# Antibody replacements against a translation initiation factor

The target is a translation initiation factor from the FCB group, possibly just one domain of it.

Target sequence: MSKRQSTGEGWSLTTEDFEEPDDEVVSRPPEDQHIRIRKEKRKKGKVVTIVGDVILAKPDMKDLARALRDALGVGGTAREEFIELQGDCQDRARAWLEKNGWRLR

Starting antibody Fv, numbered sequentially along each chain: VH: QVQLVQSGAEVKKPGASVKVSCKASGYIFKFSPITWVRQAPGQGLEWMGWIYPIDGKTNYAQRLQGRVTMTTDTSTSTAYMELRSLRSDDTAVYYCARIVRIPGEGDIAYLEPWGQGTLVTVSS VL: DIQMTQSPSSLSASVGDRVTITCRASQSIDKYLNWYQQKPGKAPKLLISAASILQSGVPSRFSGSGSGTDFTLTISSLQPDDFATYYCQQFYSDPFTFGQGTKLEIK

Structure prediction before any mutation:
């Protein structure tokens, strides 16, 4: 069954390139992700929500983190391979990501 | 709110080219394809093709292959559609629209929102 | 290319009527069919996705059904705001073609 065209690729060729000290991740499209959402307990009974297994370049990860923070009204931080959100917002994060075309595991 | 705002109406002679812009706001531009759809006066909707800003890949309607070019500028969240070698039957309202794709069960896709449309008139 | 054929091409109806518009695909498109409403001088507006999923903000008098090749858009009690042209669109495979439209006019 033929489906909608998926790129599955970014414009990674520009990054092969110029000897940045760290390897740059090539962003995968939202529909080609396998994002896993989980809860982590922290000190003093606090919890965070981890939006993990995200394959995005740094600028794109920051953009996604900002969109999630804004949509959910919570604090959060983009990391290299995941986004950390304050509190237990697993269900809300899942709903938003699905509604906005992000593939989840 | 997600918006697509298009450039203004244009009048062209046969053989000329036109380039219509579509500026997006309210979503992460890079991560949704943009499609272009046109509508001749009193006629239905005709799909022209799409571009995915993440990598610049395009898919054009066969009838327009060779005459149409779609591009994006992610720094300004703007998509462009250029139609060359214009003919009188290219007179239409040209729309951009965001392709929303929701993967998983169903793999649903649809067009929302649409730009306000850009009238392109091709006449001698 | 998958051809989408709408029926009727136009119809007249009164406020309060139940209206049914059909769309037929030239091959199976599973449930990958959308319905759009367009008023004169305006861009189309999404009503229904995946044959039956009502878009947020669309009145509940609109409903969609069908799968495979035969699809129906129903307006259960027609309101003055509903006089427009309606388009189906398959989103099953490229090119993502539209039906020719159904113009709904006030009687």
């Amino acid at each position: 069954m033929s489906k909608r065209q998926s790129t599955g690729e970014g414009w990674s060729l520009t990054t092969e390139d110029f000897e940045e000290p760290d390897d740059e991740v090539v962003s995968r499209p939202p529909e080609d992700q396998h994002i896993r959402i989980r809860k982590e307990k922290r000190k003093k009974g606090k919890v965070v929500t981890i939006v993990g297994d995200v394959i995005l370049a740094k600028p794109d990860m920051k953009d996604l983190a900002r969109a999630l923070r804004d949509a959910l009204g919570v604090g959060g931080t983009a990391r290299e391979e995941f986004i950390e959100l304050q509190g237990d917002c697993q269900d809300r994060a899942r709903a938003w990501l699905e509604k906005n075309g992000w593939r989840l595991r | 709110q997600v918006q697509l705002v298009q450039s203004g109406a244009e009048v062209k002679k046969p053989g000329a080219s036109v380039k219509v812009s579509c500026k997006a706001s309210g979503y992460i531009f890079k991560f949704s394809p943009i499609t272009w759809v046109r509508q001749a006066p009193g006629q239905g909707l005709e799909w022209m093709g799409w571009i995915y800003p993440i990598d610049g890949k395009t898919n054009y309607a066969q009838r327009l292959q060779g005459r149409v070019t779609m591009t994006t500028d992610t720094s300004t969240s703007t998509a462009y559609m250029e139609l060359r070698s214009l003919r009188s039957d290219d007179t239409a309202v040209y729309y951009c629209a965001r392709i929303v794709r929701i993967p998983g069960e169903g793999d649903i896709a649809y067009l929302e929102p649409w730009g306000q449309g850009t009238l392109v008139t091709v006449s001698s | 290319d998958i051809q989408m054929t709408q029926s009727p091409s136009s119809l007249s109806a009164s406020v309060g009527d139940r209206v049914t518009i059909t769309c037929r695909a030239s091959q199976s498109i599973d449930k990958y069919l959308n319905w759009y409403q367009q008023k004169p001088g305006k861009a189309p507006k999404l009503l229904i996705s995946a044959a039956s999923i009502l878009q947020s903000g669309v009145p509940s008098r609109f409903s969609g059904s069908g799968s495979g090749t035969d699809f129906t858009l129903t307006i259960s009690s027609l309101q003055p705001d509903d006089f427009a042209t309606y388009y189906c669109q398959q989103f099953y495979s490229d090119p993502f073609t539209f039906g020719q439209g159904t113009k709904l006019e006030i009687k």

Every structure and binding effect described here is a computed prediction rather than a measurement.

## VH Phe31Trp

Is this variant predicted to outperform the starting design, our first parent sequence?

Result: No, it underperforms.

In CDR-H1, VH Phe31 nestles against target Pro30, Leu56, Asp60 and Trp102. Tryptophan trades Leu56 and Asp60 for Ser27 and Pro29, and VH Tyr52 loses its hydrogen bond to target Glu31. The larger ring probably fits poorly here.

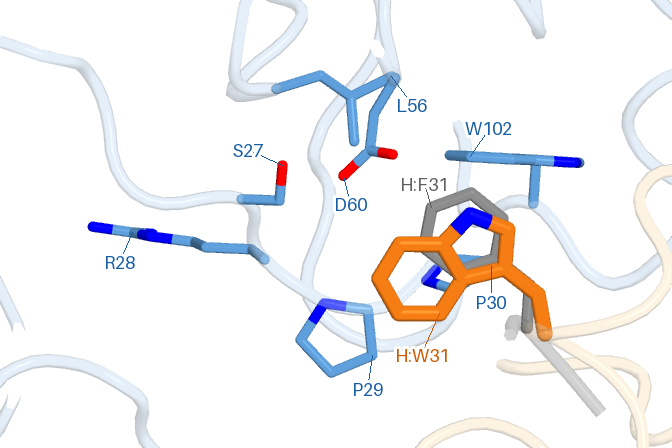
VH Phe31Trp near target Pro30, Leu56, Asp60 and Trp102, with the old side chain gray, the new one orange and target residues blue. Each close-up shows one of several predicted models, with close polar atoms joined by dashes; only those that persist from model to model count as bonds in the text.

## VH Asp107Gln and VL Phe91Glu

After these replacements, is the antibody expected to bind more or less avidly?

Result: Much less avidly, it seems.

Both original CDR3 residues only graze target Arg4, with VH Asp107 also brushing Lys3. VH Gln107 instead skims target Glu31, VL Glu91 finds no lasting partner, and the VH Tyr52 hydrogen bond disappears. Neither replacement can be blamed individually.

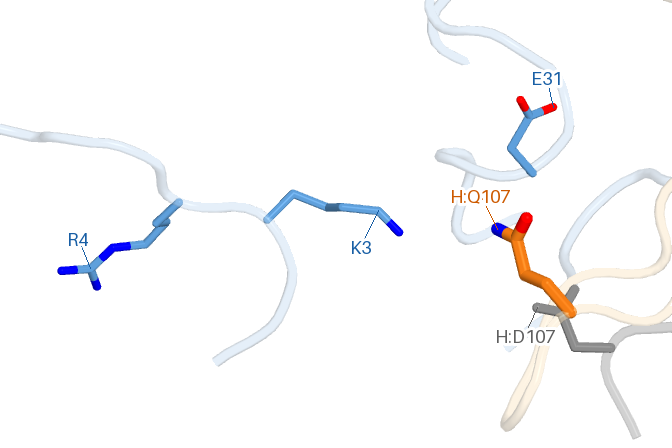
VH Asp107Gln with target Lys3, Arg4 and Glu31.

## VH Tyr52Val

Is this variant a stronger or weaker predicted binder than the parent sequence?

Result: Weaker.

VH Tyr52, in CDR-H2, rests against target Pro29 and Glu31 and hydrogen-bonds to the latter. Valine keeps only Pro29, lacking both the reach and the hydroxyl. New contacts elsewhere, including a salt bridge from VH Lys30 to target Asp63, apparently cannot compensate.

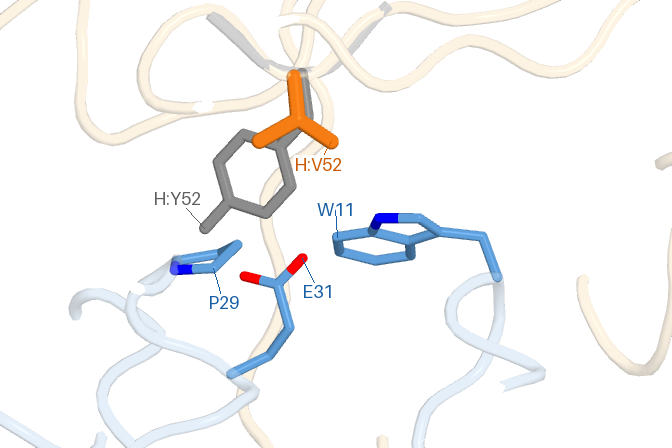
VH Tyr52Val near target Pro29 and Glu31, with the old binder overlaid on the new pose.

## VL Tyr92Trp

Does this variant beat the parent sequence in predicted binding?

Result: No, the two are on par.

VL Tyr92, in CDR-L3, brushes target Ser2 and Arg4, while tryptophan makes no consistent contact. Such light touches seem to matter little, and tyrosine stays.

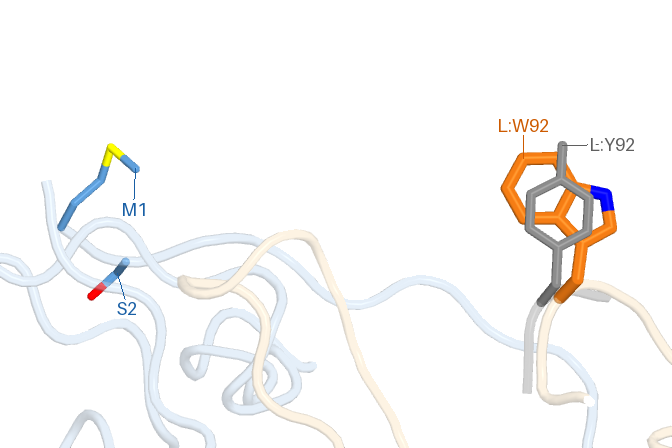
VL Tyr92Trp with target Met1 and Ser2.

## VH Tyr52Ala

Does the modelled antibody now bind more or less avidly?

Result: Less avidly, it seems.

Alanine gives up both target Pro29 and Glu31 and merely grazes Trp11. Nearby VH Ile54 also leaves target Pro29. As with valine, losing the ring and its hydrogen bond is the likely cost.

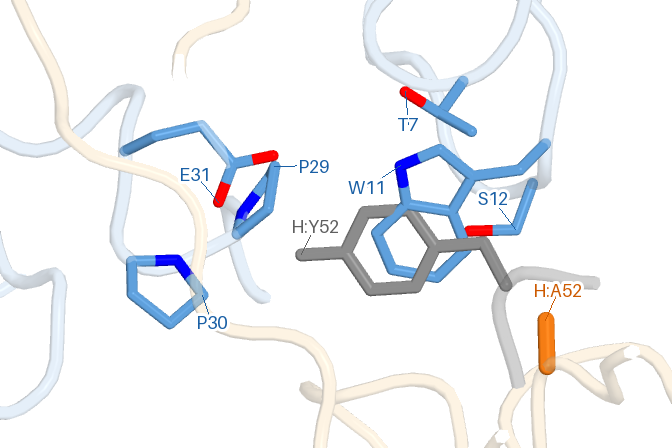
VH Tyr52Ala with target Trp11, Pro29 and Glu31.

## VH Ile28Phe

Is this variant predicted to be a stronger or weaker binder?

Result: Far weaker.

VH Ile28, in CDR-H1, leans against Asp63 on a target helix. With phenylalanine, the antibody cannot be placed reliably, so its new contacts are unknown. A rigid ring may be too bulky here.

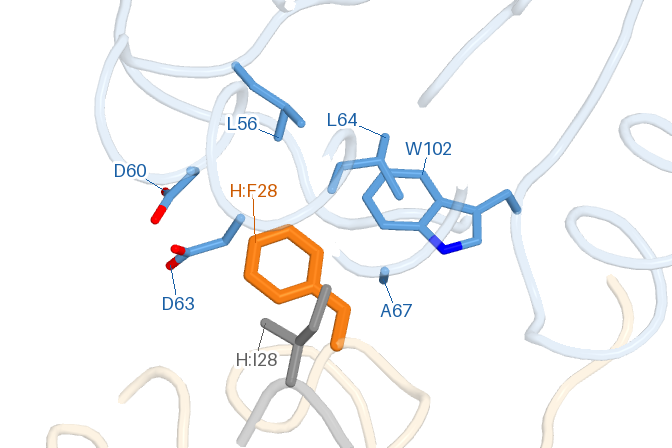
VH Ile28Phe with target Asp60, Asp63, Leu64 and Ala67.

## VH Asp55Pro

Is this variant expected to outperform the parent sequence?

Result: No, it falls behind.

Neither residue at this CDR-H2 position holds a contact with the target, but neighboring VH Ile54 loses target Pro29. Proline restricts the backbone and may reshape the loop.

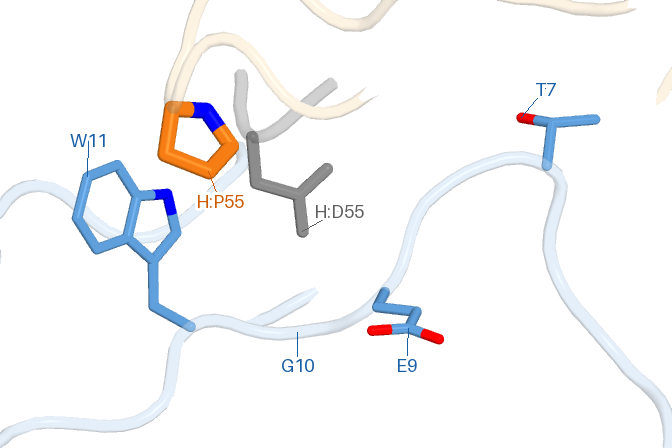
VH Asp55Pro with target Thr7, Glu9 and Trp11.

## VL Phe96Tyr

Does predicted binding become more or less avid?

Result: Apparently neither; it looks unchanged.

This CDR-L3 ring has no stable target partner, with or without the hydroxyl. VH Arg101 loses some packing against target Glu31, at no evident cost. Phenylalanine stays.

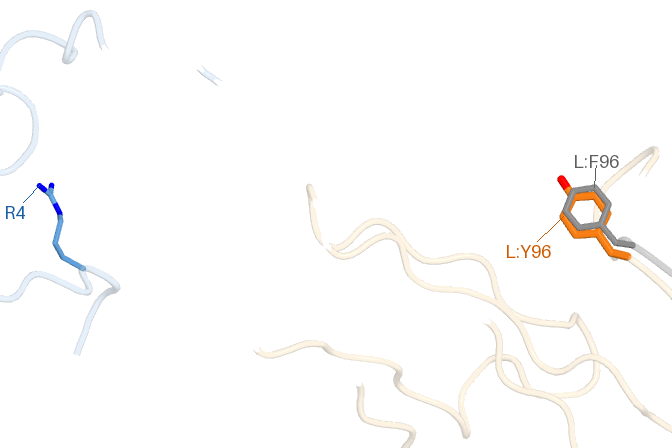
VL Phe96Tyr with target Arg4.

## VH Arg101Gly

Is the modelled variant a stronger or weaker binder?

Result: Much weaker.

VH Arg101, in CDR-H3, lies against target Glu31 and forms a salt bridge with it. Glycine removes that positive side chain, and no dependable binding arrangement emerges. The charge pair probably helps anchor the loop.

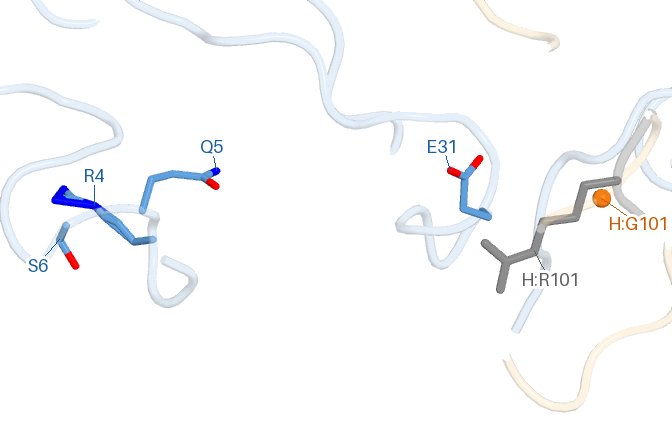
VH Arg101Gly with target Arg4, Gln5, Ser6 and Glu31.

## VH Asp55Asn

Does this variant outperform the parent sequence in the predictions?

Result: Yes, and it becomes the new parent sequence.

Like aspartate, asparagine has no lasting target contact, although the antibody resettles and VH Asp107 gains packing against target Arg4. Local contacts do not explain the improvement. Shedding a negative charge may help, provided the loop keeps a shape that proline perhaps disrupts.

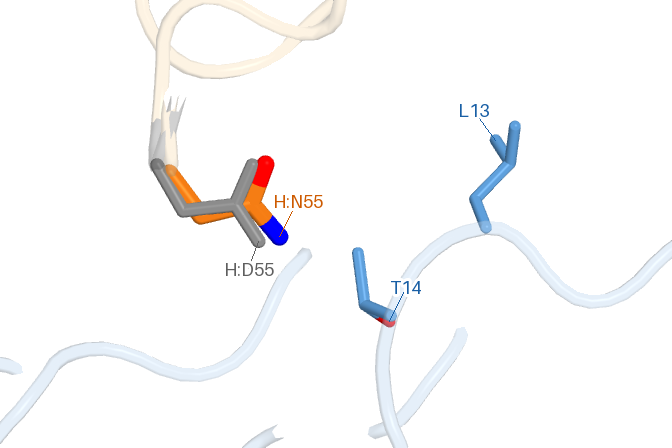
VH Asp55Asn near target Leu13 and Thr14, with the old binder overlaid on the new pose.

## VH Arg101Pro

Is the antibody expected to bind more or less avidly?

Result: Far less avidly, it seems.

Proline still meets target Glu31 but cannot form the salt bridge. VH Pro103 also loses target Glu31, and VH Asp107 loses its backbone hydrogen bond to target Arg4. Together with glycine, this suggests that arginine's charge matters, though both substitutes also alter backbone flexibility.

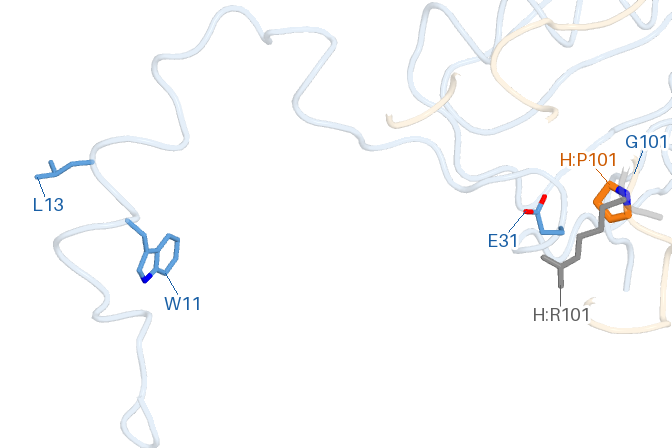
VH Arg101Pro with target Glu31 and Gly101.

## VH Lys57Asn

Is this a stronger or weaker predicted binder than the parent sequence?

Result: Neither, about level.

VH Lys57, in CDR-H2, lies along target Leu13, whereas the shorter asparagine only skims Leu13 and Thr14. VH Asp107 also loses its packing against target Arg4. Both contacts appear dispensable, and lysine stays.

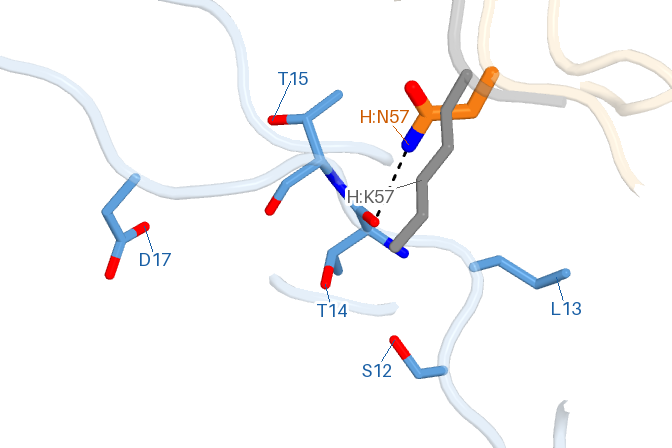
VH Lys57Asn with target Leu13 and Thr14.

## VH Pro103Ile and VL Phe91Tyr

Is this variant predicted to outperform the parent sequence?

Result: Yes, and both replacements are carried forward.

In CDR-H3, VH Pro103 touches target Glu31, Gly101 and Arg103. Isoleucine trades Glu31 for Glu98 and forms a backbone-to-backbone hydrogen bond there, plausibly using the amide hydrogen that proline lacks. VH Arg101 gains a similar bond to target Gly101, and VH Phe31 exchanges target Leu56 for Asp63 and Leu64.

VL Phe91 has a backbone hydrogen bond to target Arg4 in the parent sequence, while tyrosine just brushes Lys3. The new backbone pairing is an attractive explanation, but neither replacement is tested alone.

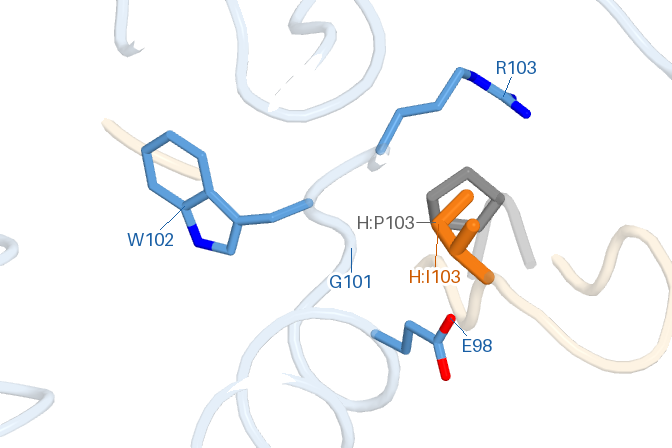
VH Pro103Ile near target Glu98, Gly101 and Arg103, with the old binder overlaid on the new pose.

## VL Tyr32Ile

Does the modelled antibody bind more or less avidly?

Result: Apparently neither.

VL Tyr32, in CDR-L1, rests against target Lys3. Isoleucine lets that contact go, while VH Ile103 picks up target Trp102. The target's N-terminus again seems to contribute little, and tyrosine stays.

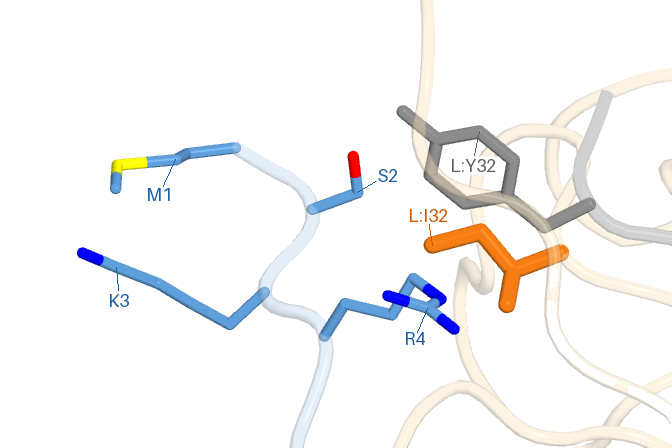
VL Tyr32Ile with target Ser2, Lys3 and Arg4.

## VH Lys30Arg

Is this variant expected to be a stronger or weaker binder?

Result: Stronger, making it the new parent sequence.

At this CDR-H1 position, both residues lie against target Asp60 and form a salt bridge with it. The contacts alone do not explain the gain, but arginine's broad guanidinium group may engage the carboxylate more favorably.

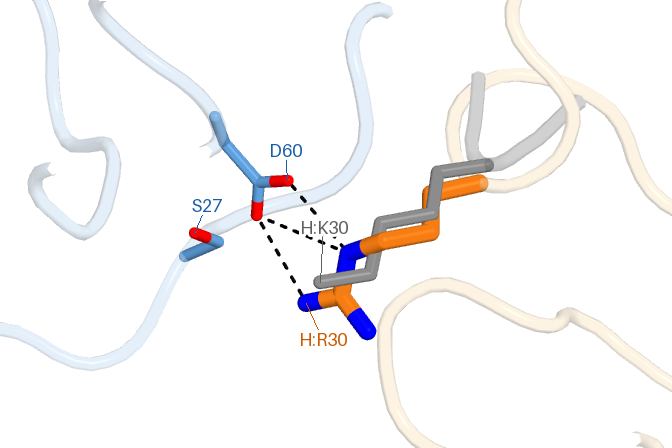
VH Lys30Arg with target Ser27 and Asp60.

## VH Ile28Phe and VH Phe31Tyr

Does this variant beat the parent sequence in predicted binding?

Result: No, it falls far behind.

VH Ile28 meets target Asp63, while VH Phe31 now touches target Pro30, Leu56, Asp60, Asp63, Leu64 and Trp102. The variant yields no trustworthy complex. Ile28Phe alone does likewise in an earlier parent sequence, so the effect of tyrosine's hydroxyl remains unknown.

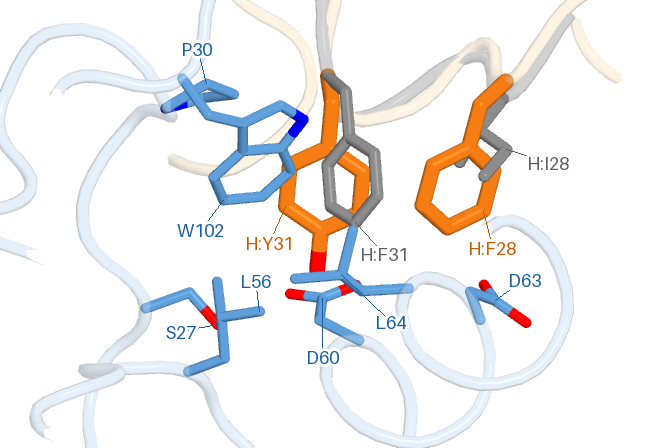
VH Ile28Phe and Phe31Tyr near target Leu56, Asp63, Leu64 and Trp102, with the variant overlaid on the earlier design's pose.

## VH Tyr52Leu

Is predicted binding more or less avid after this replacement?

Result: Much less avid, it seems.

Leucine is hydrophobic but offers neither a flat ring for target Pro29 nor a hydroxyl for Glu31, and the antibody's placement becomes uncertain. As with valine and alanine, an aliphatic side chain appears a poor substitute.

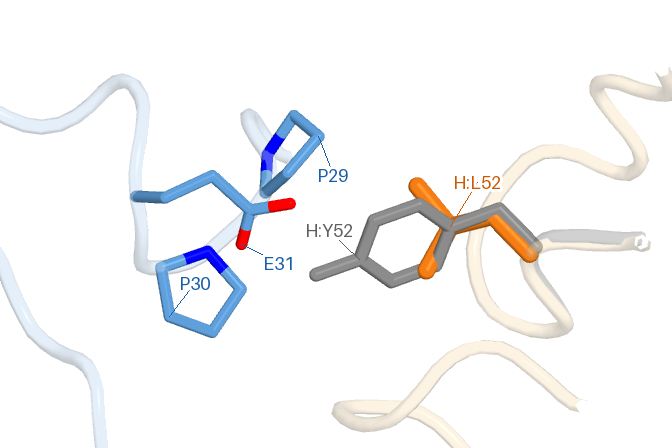
VH Tyr52Leu near target Pro29 and Glu31, with the variant overlaid on the earlier design's pose.

## VH Phe31Lys and VH Ile54Trp

Is this variant a stronger or weaker predicted binder?

Result: Far weaker.

Lysine brings a charge to the largely hydrophobic seat of VH Phe31, while tryptophan adds bulk where VH Ile54 meets target Ser27 and Pro29. Either could disrupt the fit, and with no reliable structure their contacts remain unknown.

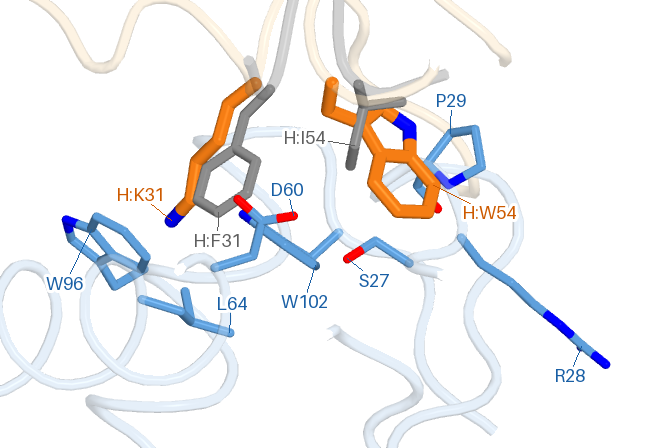
VH Phe31Lys and Ile54Trp near target Ser27, Pro29, Leu64 and Trp102, with the variant overlaid on the earlier design's pose.

## The final design

The best design carries VH Lys30Arg, Asp55Asn and Pro103Ile, plus VL Phe91Tyr. Its interface is confidently modelled, and its predicted binding far exceeds that of the starting design.

Final sequence: VH: QVQLVQSGAEVKKPGASVKVSCKASGYIFRFSPITWVRQAPGQGLEWMGWIYPINGKTNYAQRLQGRVTMTTDTSTSTAYMELRSLRSDDTAVYYCARIVRIIGEGDIAYLEPWGQGTLVTVSS VL: DIQMTQSPSSLSASVGDRVTITCRASQSIDKYLNWYQQKPGKAPKLLISAASILQSGVPSRFSGSGSGTDFTLTISSLQPDDFATYYCQQYYSDPFTFGQGTKLEIK

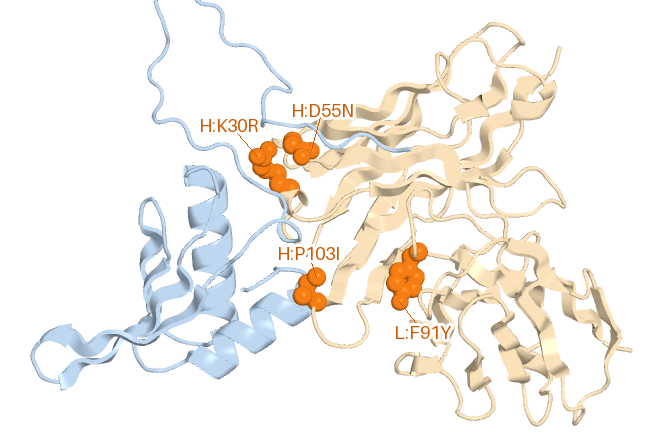
The final complex, with the target pale blue, the binder pale orange and side chains that differ from the start as orange spheres.

## What this target wants from a binder

The predictions favor an interface carried by VH. Target Glu31 pairs with a hydrogen-bonding aromatic, VH Tyr52, and a positive side chain, VH Arg101. Target Asp60 also takes a positive partner, with arginine preferred over lysine at VH 30.

Moderately sized hydrophobic residues supply the packing: VH Phe31 among target Pro30, Leu56, Leu64 and Trp102, VH Ile28 against target Asp63, and VH Ile54 against target Ser27 and Pro29. CDR-H3 adds backbone hydrogen bonds from VH Arg101 to target Gly101 and from VH Ile103 to target Glu98, although isoleucine's benefit is seen only alongside VL Tyr91. Neutral asparagine is favored at VH 55.

The predictions argue against phenylalanine at VH 28, tryptophan at VH 31, aliphatic residues at VH 52, proline at VH 55, and glycine or proline at VH 101. The single VL replacements tried make little predicted difference.